# A nanobody against a Nostoc leucine-rich repeat protein

A tryptophan in a loop marks this site on a leucine-rich repeat domain-containing protein from Nostoc, alongside a charged helical face and an acidic patch of strands. Every structure and every effect on binding described here was computed, not measured.

Target sequence (possibly a single domain): MVNTPQRFLEKIREAKNKQLKELDLSNHWFIYDKEKLTEIPVEVFELEWLEVLDLSGNKLTTLPEAIARLQQLTSLDLSSNQLTTLPEAIASLQQLTS

Starting nanobody: QVQLVESGGGLVQPGGRLRLSCAASGFEFHLYEMQWYRQSPGTERELVAAISLGGGTTDYGDSVKGRFTISRDNAKTTVYLEMNSLKPEDTATYYCSAIYFSRQYWGRGTQVTVSS

The predicted pose of the binder on its target:
Amino acid sequence: MVNTPQRFLEKIREAKNKQLKELDLSNHWFIYDKEKLTEIPVEVFELEWLEVLDLSGNKLTTLPEAIARLQQLTSLDLSSNQLTTLPEAIASLQQLTS
Amino acid sequence: QVQLVESGGGLVQPGGRLRLSCAASGFEFHLYEMQWYRQSPGTERELVAAISLGGGTTDYGDSVKGRFTISRDNAKTTVYLEMNSLKPEDTATYYCSAIYFSRQYWGRGTQVTVSS
């Protein structure tokens, strides 16, 4: 259903299985393939222990309300996406420093 | 300390094959995307192949697609590049690279020369 590129699915699975506090879903590498996220995979929001989330270099246009579930985030990188606004829910992420 | 050590380069005739290896140490290898780059004199370094953490996704430059195969063995912390049907234009220094977030580590390179 969700057309999340396999390489991102591998990163999410690793973070879930080992309860990693950092998840790199950035897309800094273009090697002839435009495998960019257009939406955040819903499984990311299950990882409520995350402290660092990098979504830079993708094609995100919105940031869903579910982002507020990630209350442990101290770093959220949304650079180089297609966002026009940030949702009000992001204000509830009180530990965010970047 | 982070180390990436390439090996397997050499001189080969057109149509030949080589297998490059990159032995990695000093970091959590299974968390890194691995890549091969190459650079010929007078050119910019170009991305040749990339492989995801578990090896489920690979991608290749157009000029090597169908001829080169990237693979990794996470238990041996090693990434490979199988090069088949080599052409003179494949002559270059080949570099192994590991990437995590925006950090990129590089090996010193191994020379591949394809000449008749």

Numbering is sequential along each chain. The tryptophan, target W29, initially lay against binder Q35, I99 and Q104. Mutations were all in the binder, and each mutant was built on and compared with the template, the best design so far.

## The helical face and the acidic strands

The first mutant was G54D+Y100E. The backbone of G54, in CDR2, had hydrogen-bonded to target E10, and Y100, in CDR3, to target E22. The predicted interaction was weaker than the template's. No reliable pose emerged, plausibly because each new carboxylate faced a target glutamate.

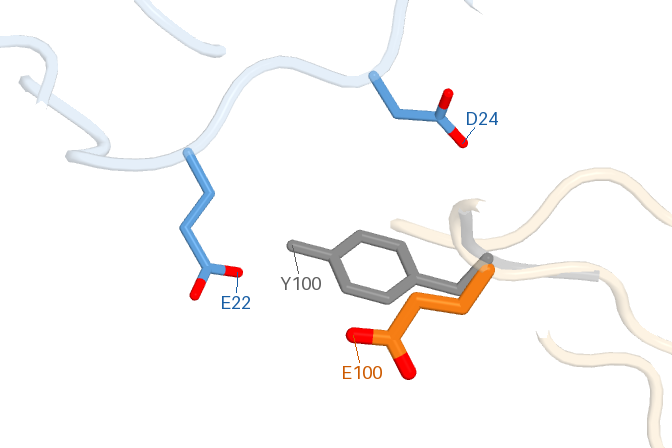
Y100E laid onto the template's pose near target E22 and D24, with the old side chain gray, the new one orange and target residues blue. Each close-up shows one of several predicted models, with close polar atoms joined by dashes; some don't hold up in repeat predictions, and the text doesn't count them.

L31N+G54D changed the same glycine and a CDR1 leucine that rested on target E14. The pair seemed to hurt predicted binding. The pose was again uncertain, and suspicion fell on the shared aspartate, though losing the leucine's nonpolar surface may also have mattered.

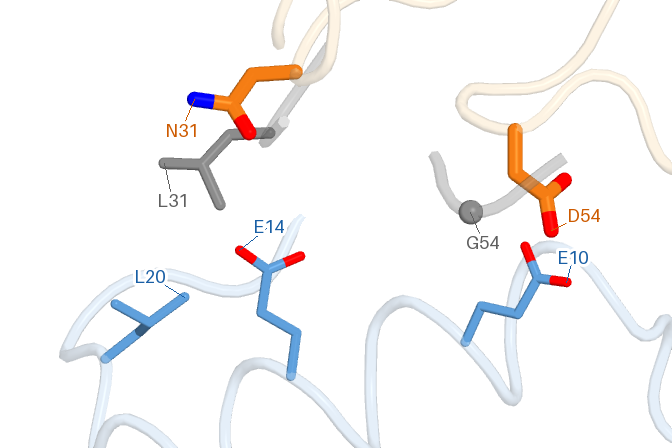
L31N and G54D with target E10, E14 and L20.

In S52R+Y100K, the tyrosine changed along with a CDR2 serine that touched target R7 and hydrogen-bonded to E10. Together they appeared to disfavor binding in the model. The binder could not be placed reliably; arginine may have been too long for the serine's space, and would have brought positive charge near target R7.

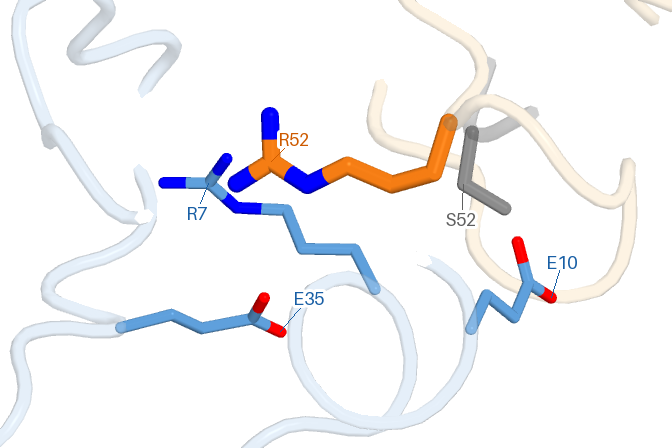
S52R laid onto the template's pose near target R7 and E10.

G54N+F101M altered the glycine at target E10 and the CDR3 phenylalanine that lay across target E22, L23, D24, V52 and D54. The computed interaction roughly matched the template's, and the template was kept. N54 retained the backbone bond and added contact with E10. M101 kept the backbone bond to target D24 and all its neighbors except D54, suggesting that a flexible hydrophobe could substitute for the ring.

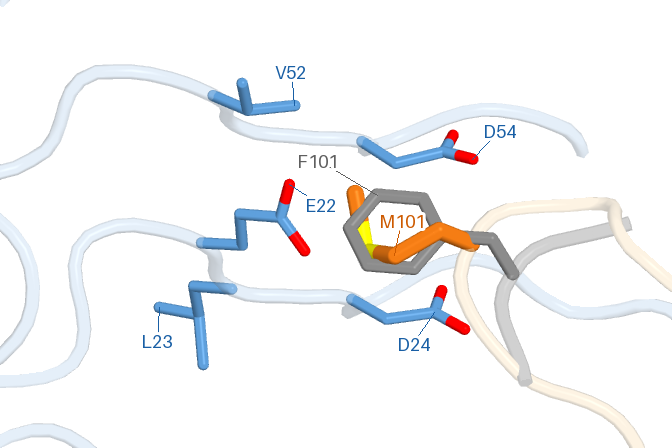
F101M with target E22, L23, D24, V52 and D54.

I99S+Y100K replaced the CDR3 residues touching target W29 and E22. It seemed not to matter for predicted binding and was not adopted. S99 still met W29, while K100 only grazed target D24. Binder T57 gained contact with target F30, but S52, L53 and G56 lost their hydrogen bonds to E10. Since lysine was tolerated here, S52R became the likelier cause of the earlier loss.

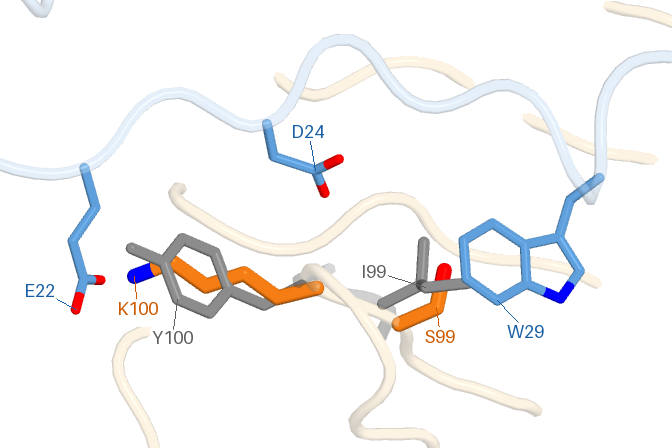
I99S and Y100K with target E22, D24 and W29.

S52V+Y100H exchanged the hydroxyl-bearing residues bonded to target E10 and E22. The combination was predicted to disfavor binding. It gave no dependable pose; valine is close to serine in size but cannot donate a side-chain hydrogen bond to E10.

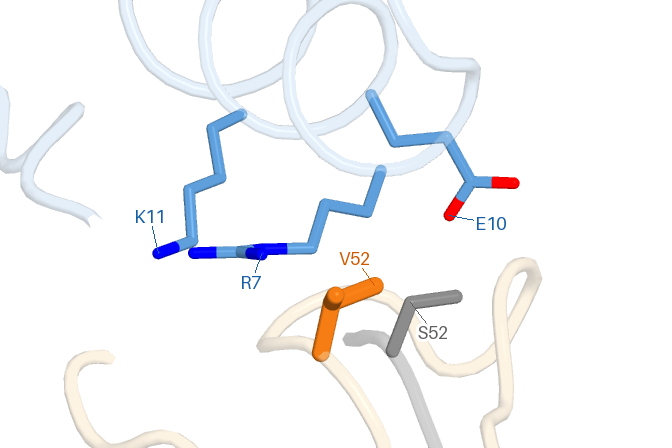
S52V with target R7, E10 and K11.

## The tryptophan loop and its surroundings

Q35W+F101T changed a CDR1 glutamine against target W29 and the phenylalanine on the strands. The modelled interaction was weaker than the template's. With no settled pose, either crowding at W29 or poor coverage of the strands by threonine could have been responsible.

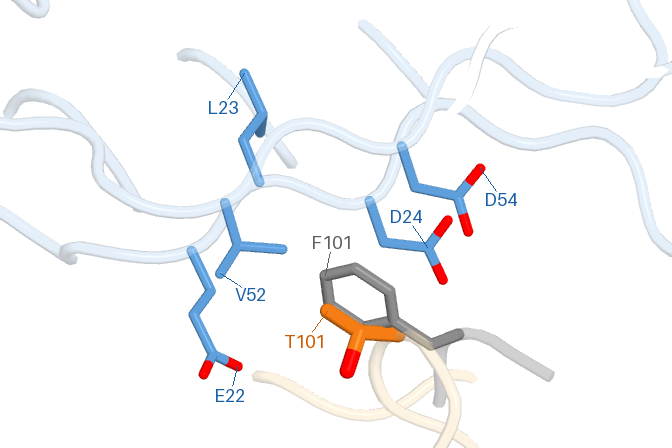
F101T with target E22, L23, D24, V52 and D54.

Y100H+Q104T involved the CDR3 contacts to target E22 and W29. The pair seemed to make little difference to predicted binding, so the template stayed. H100 brushed target E22 and D24, and T104 made no lasting contact. Neither original contact looked essential, which pointed to S52V as the earlier liability.

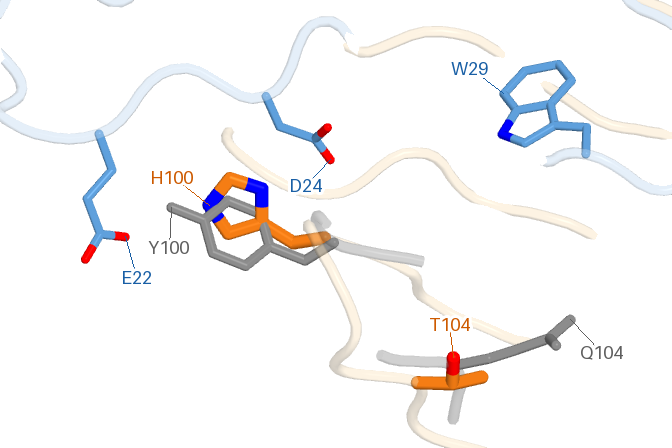
Y100H and Q104T with target E22, D24 and W29.

G55Y+D59G lay in CDR2, where G55 had skimmed target E10 and D59 had leaned on target I31. These mutations appeared to disfavor computed binding. No trustworthy pose showed why, though tyrosine may have strained a glycine-rich turn.

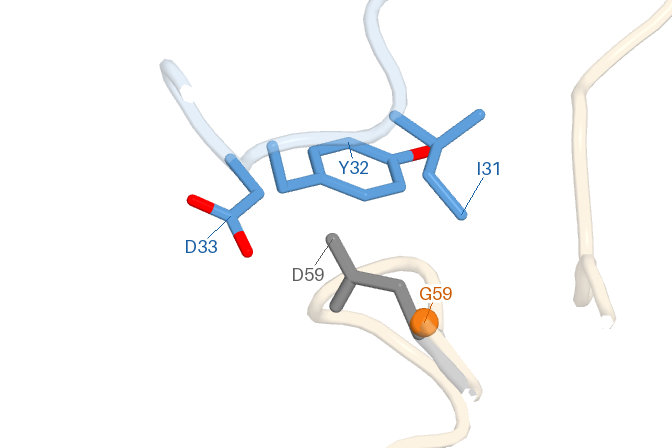
D59G laid onto the template's pose near target I31, Y32 and D33.

L31I+F101Y made conservative changes to the residues on target E14 and the strands. The predicted interaction was weaker than the template's. The placement was uncertain, leaving this unexplained; either the shifted branch or the added hydroxyl might have disturbed a close fit.

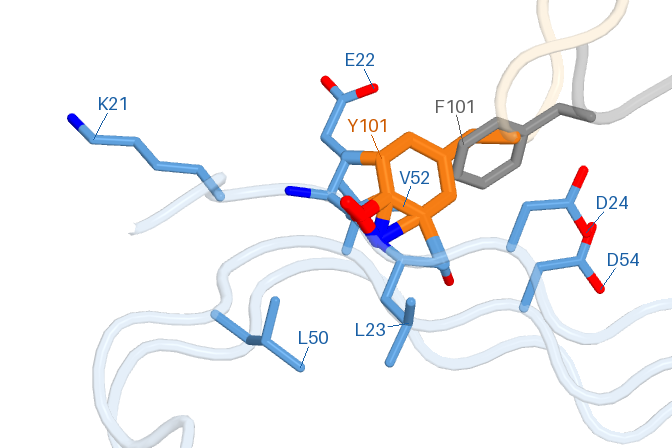
F101Y with target E22, L23, D24, V52 and D54.

L53Y+D59F put rings in CDR2. L53 had touched target K11 and bonded to E10 through its backbone, while D59 had met target I31. The pair seemed to hurt modelled binding. No convincing pose formed, possibly because tyrosine was too bulky against the helix.

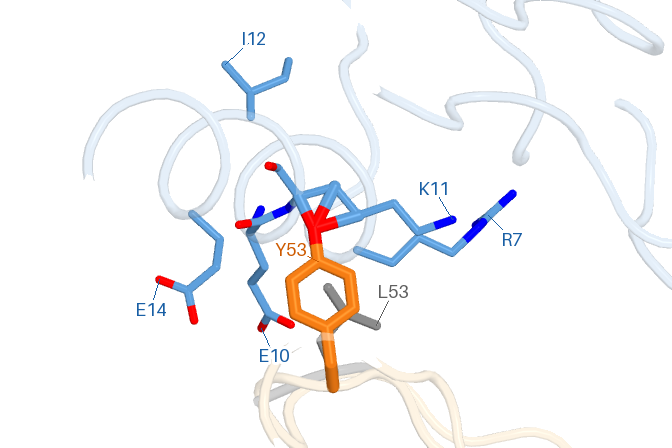
L53Y with target R7, E10, K11 and E14.

D59Y+Y100R changed the residues contacting target I31 and E22. Together they appeared to favor binding in the prediction, and this mutant became the template. Y59 lay against target Y32, and R100 formed a salt bridge with target E22 and a hydrogen bond to its backbone. Aromatic contact and charge pairing could both have contributed. Lysine had made no such bridge, so arginine's reach and geometry may have mattered.

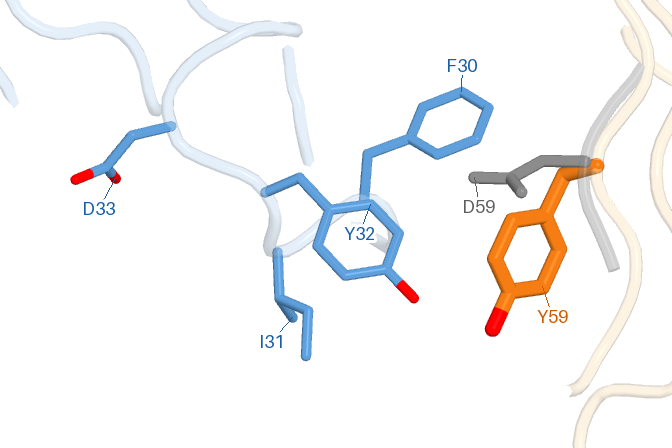
D59Y with target F30, I31, Y32 and D33.

## The CDR2 turn and the CDR3 tip

G54N+G56D replaced glycines whose backbones bonded to target E10. The computed interaction was weaker than the new template's. N54 kept its bond, but D56 lost its own and placed negative charge beside E10, making repulsion the likely cause.

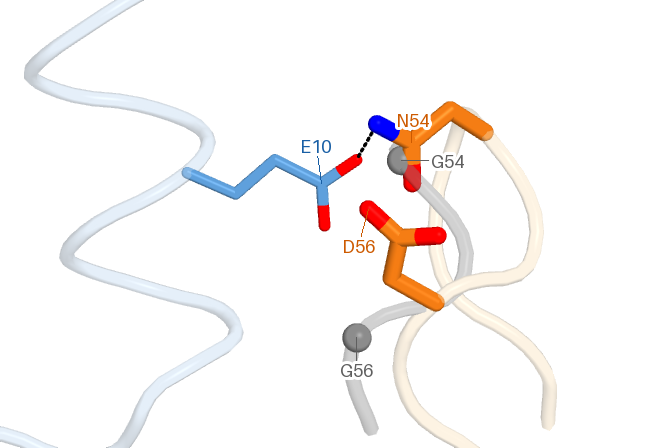
G54N and G56D with target E10.

L31Y+F101H altered the leucine, now touching target E14 and L20, and the phenylalanine on the strands. The pair seemed to hurt predicted binding severely. The pose was unresolved; extra bulk at 31 and a more polar ring at 101 were both candidates.

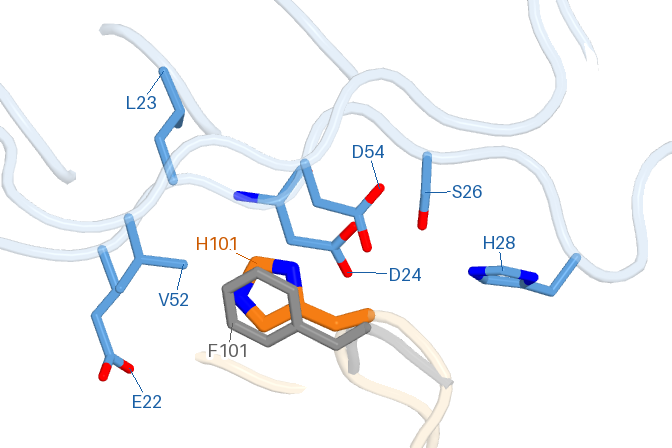
F101H laid onto the template's pose near target E22, L23, D24, V52 and D54.

G54N+T57A paired the glycine at target E10 with a CDR2 threonine that only brushed target Q6, R7 and E10. The combination appeared to favor modelled binding and became the template. N54 again added contact with E10, and A57 settled against R7, perhaps because a smaller side chain allowed a closer approach. Neither mutation was tested alone.

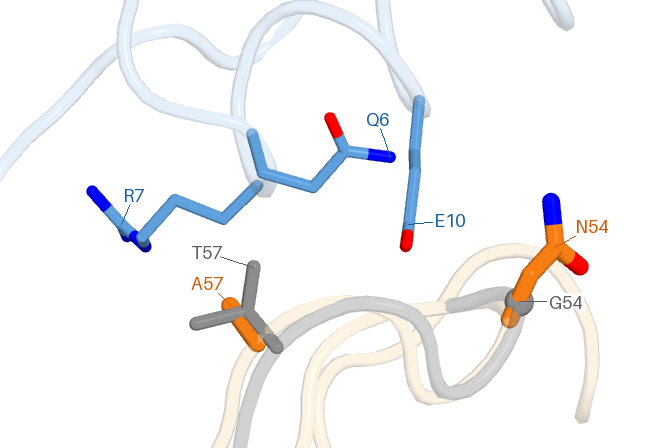
G54N and T57A with target Q6, R7 and E10.

N54G+Y59D restored two starting residues, removing the asparagine against target E10 and the tyrosine now against target F30 and Y32. The predicted interaction was weaker than the template's. G54 kept only the backbone bond, and D59 still reached both rings, probably with less surface. Binder A50 shifted from target W29 to F30, and Q104 met W29. At least one of the removed side chains had apparently been useful.

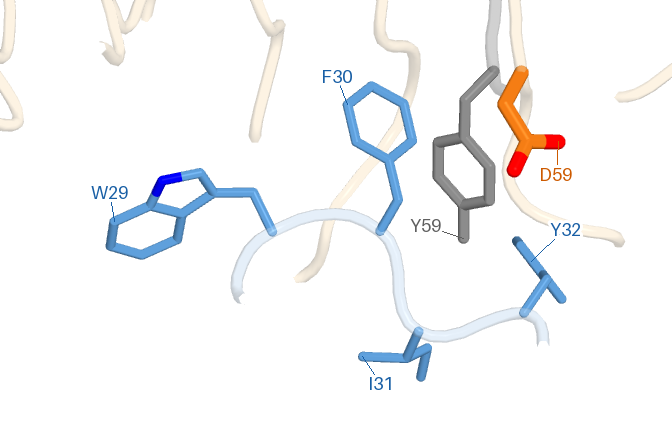
Y59D with target W29, F30, I31 and Y32.

A50D+F101S changed a CDR2 alanine against target W29 and the phenylalanine on the strands, whose backbone now bonded to target D24 and H28. The pair seemed to hurt computed binding greatly. S101 stayed on target D24 and hydrogen-bonded to target D54, but lost E22, L23, V52 and H28. D50 met target F30 instead of W29, and Y59 left target Y32. New contacts, including binder E33 to target H28, apparently could not offset lost nonpolar surface and a charge among aromatic rings.

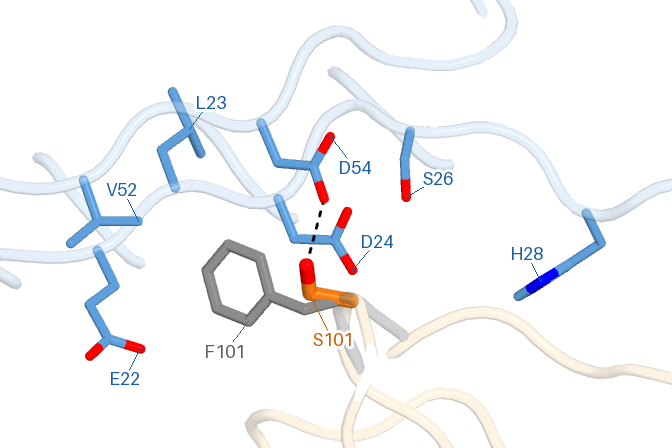
F101S with target E22, L23, D24, H28, V52 and D54.

I51M+L53F changed a CDR2 isoleucine with no persistent target contact and the leucine at target E10 and K11. Together they appeared to disfavor binding strongly in the model. No reliable pose was found. This echoed the L53Y mutant, although M51 might also have disturbed the loop's support.

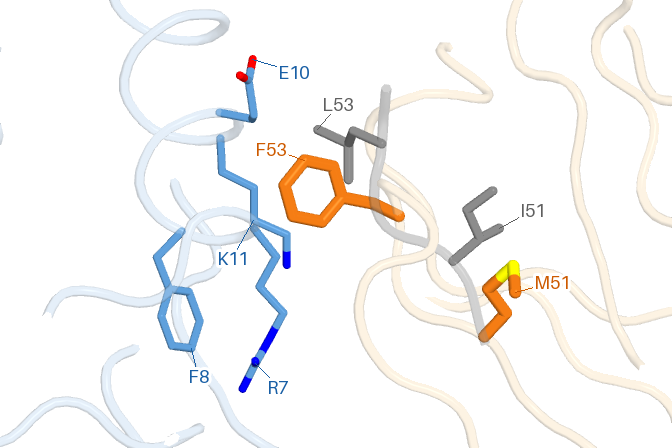
I51M and L53F with target R7, F8, E10 and K11.

S52R+G56D replaced the serine at target R7 and E10 and a glycine bonded to E10. The predicted interaction was far weaker than the template's. The pose was uncertain, and both mutations had appeared in earlier losses, consistent with crowding and repulsion around E10.

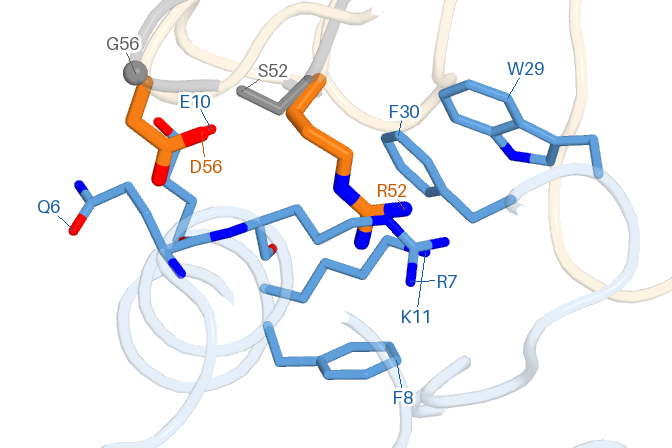
S52R and G56D laid onto the template's pose near target R7, E10 and K11.

## The whole interface

The best design carried G54N+T57A+D59Y+Y100R. It was predicted to bind far better than the start, with moderate confidence in its interface.

Final nanobody: QVQLVESGGGLVQPGGRLRLSCAASGFEFHLYEMQWYRQSPGTERELVAAISLNGGATYYGDSVKGRFTISRDNAKTTVYLEMNSLKPEDTATYYCSAIRFSRQYWGRGTQVTVSS

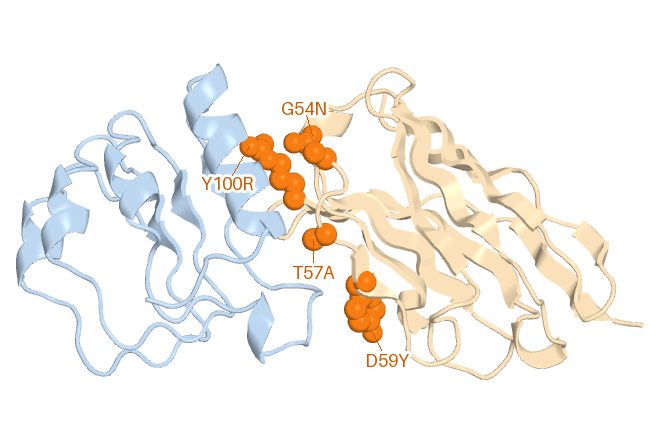
The final complex, with the target pale blue, the binder pale orange and the side chains changed from the start as orange spheres.

On the helix, the predictions favored surrounding target E10 with hydrogen bonds from binder S52 and the backbones of 53, 54 and 56, with leucine at 53, asparagine at 54 and alanine at 57. Binder E33, salt-bridged to target R7 and K11, and H30, bonded to E14, were never varied. Around target W29 they favored keeping binder Q35, L47 and A50, with tyrosine at 59 against target F30 and Y32; positions 99 and 104 looked more tolerant. On the strands they favored arginine at 100 facing target E22 and a large nonpolar residue at 101, phenylalanine or possibly methionine.

Since mutations always came in pairs, the cautions are inferences. The predictions argued against acids at binder 50, 54, 56 or 100, rings at 53, replacing S52 or L31, and small or more polar side chains at 101.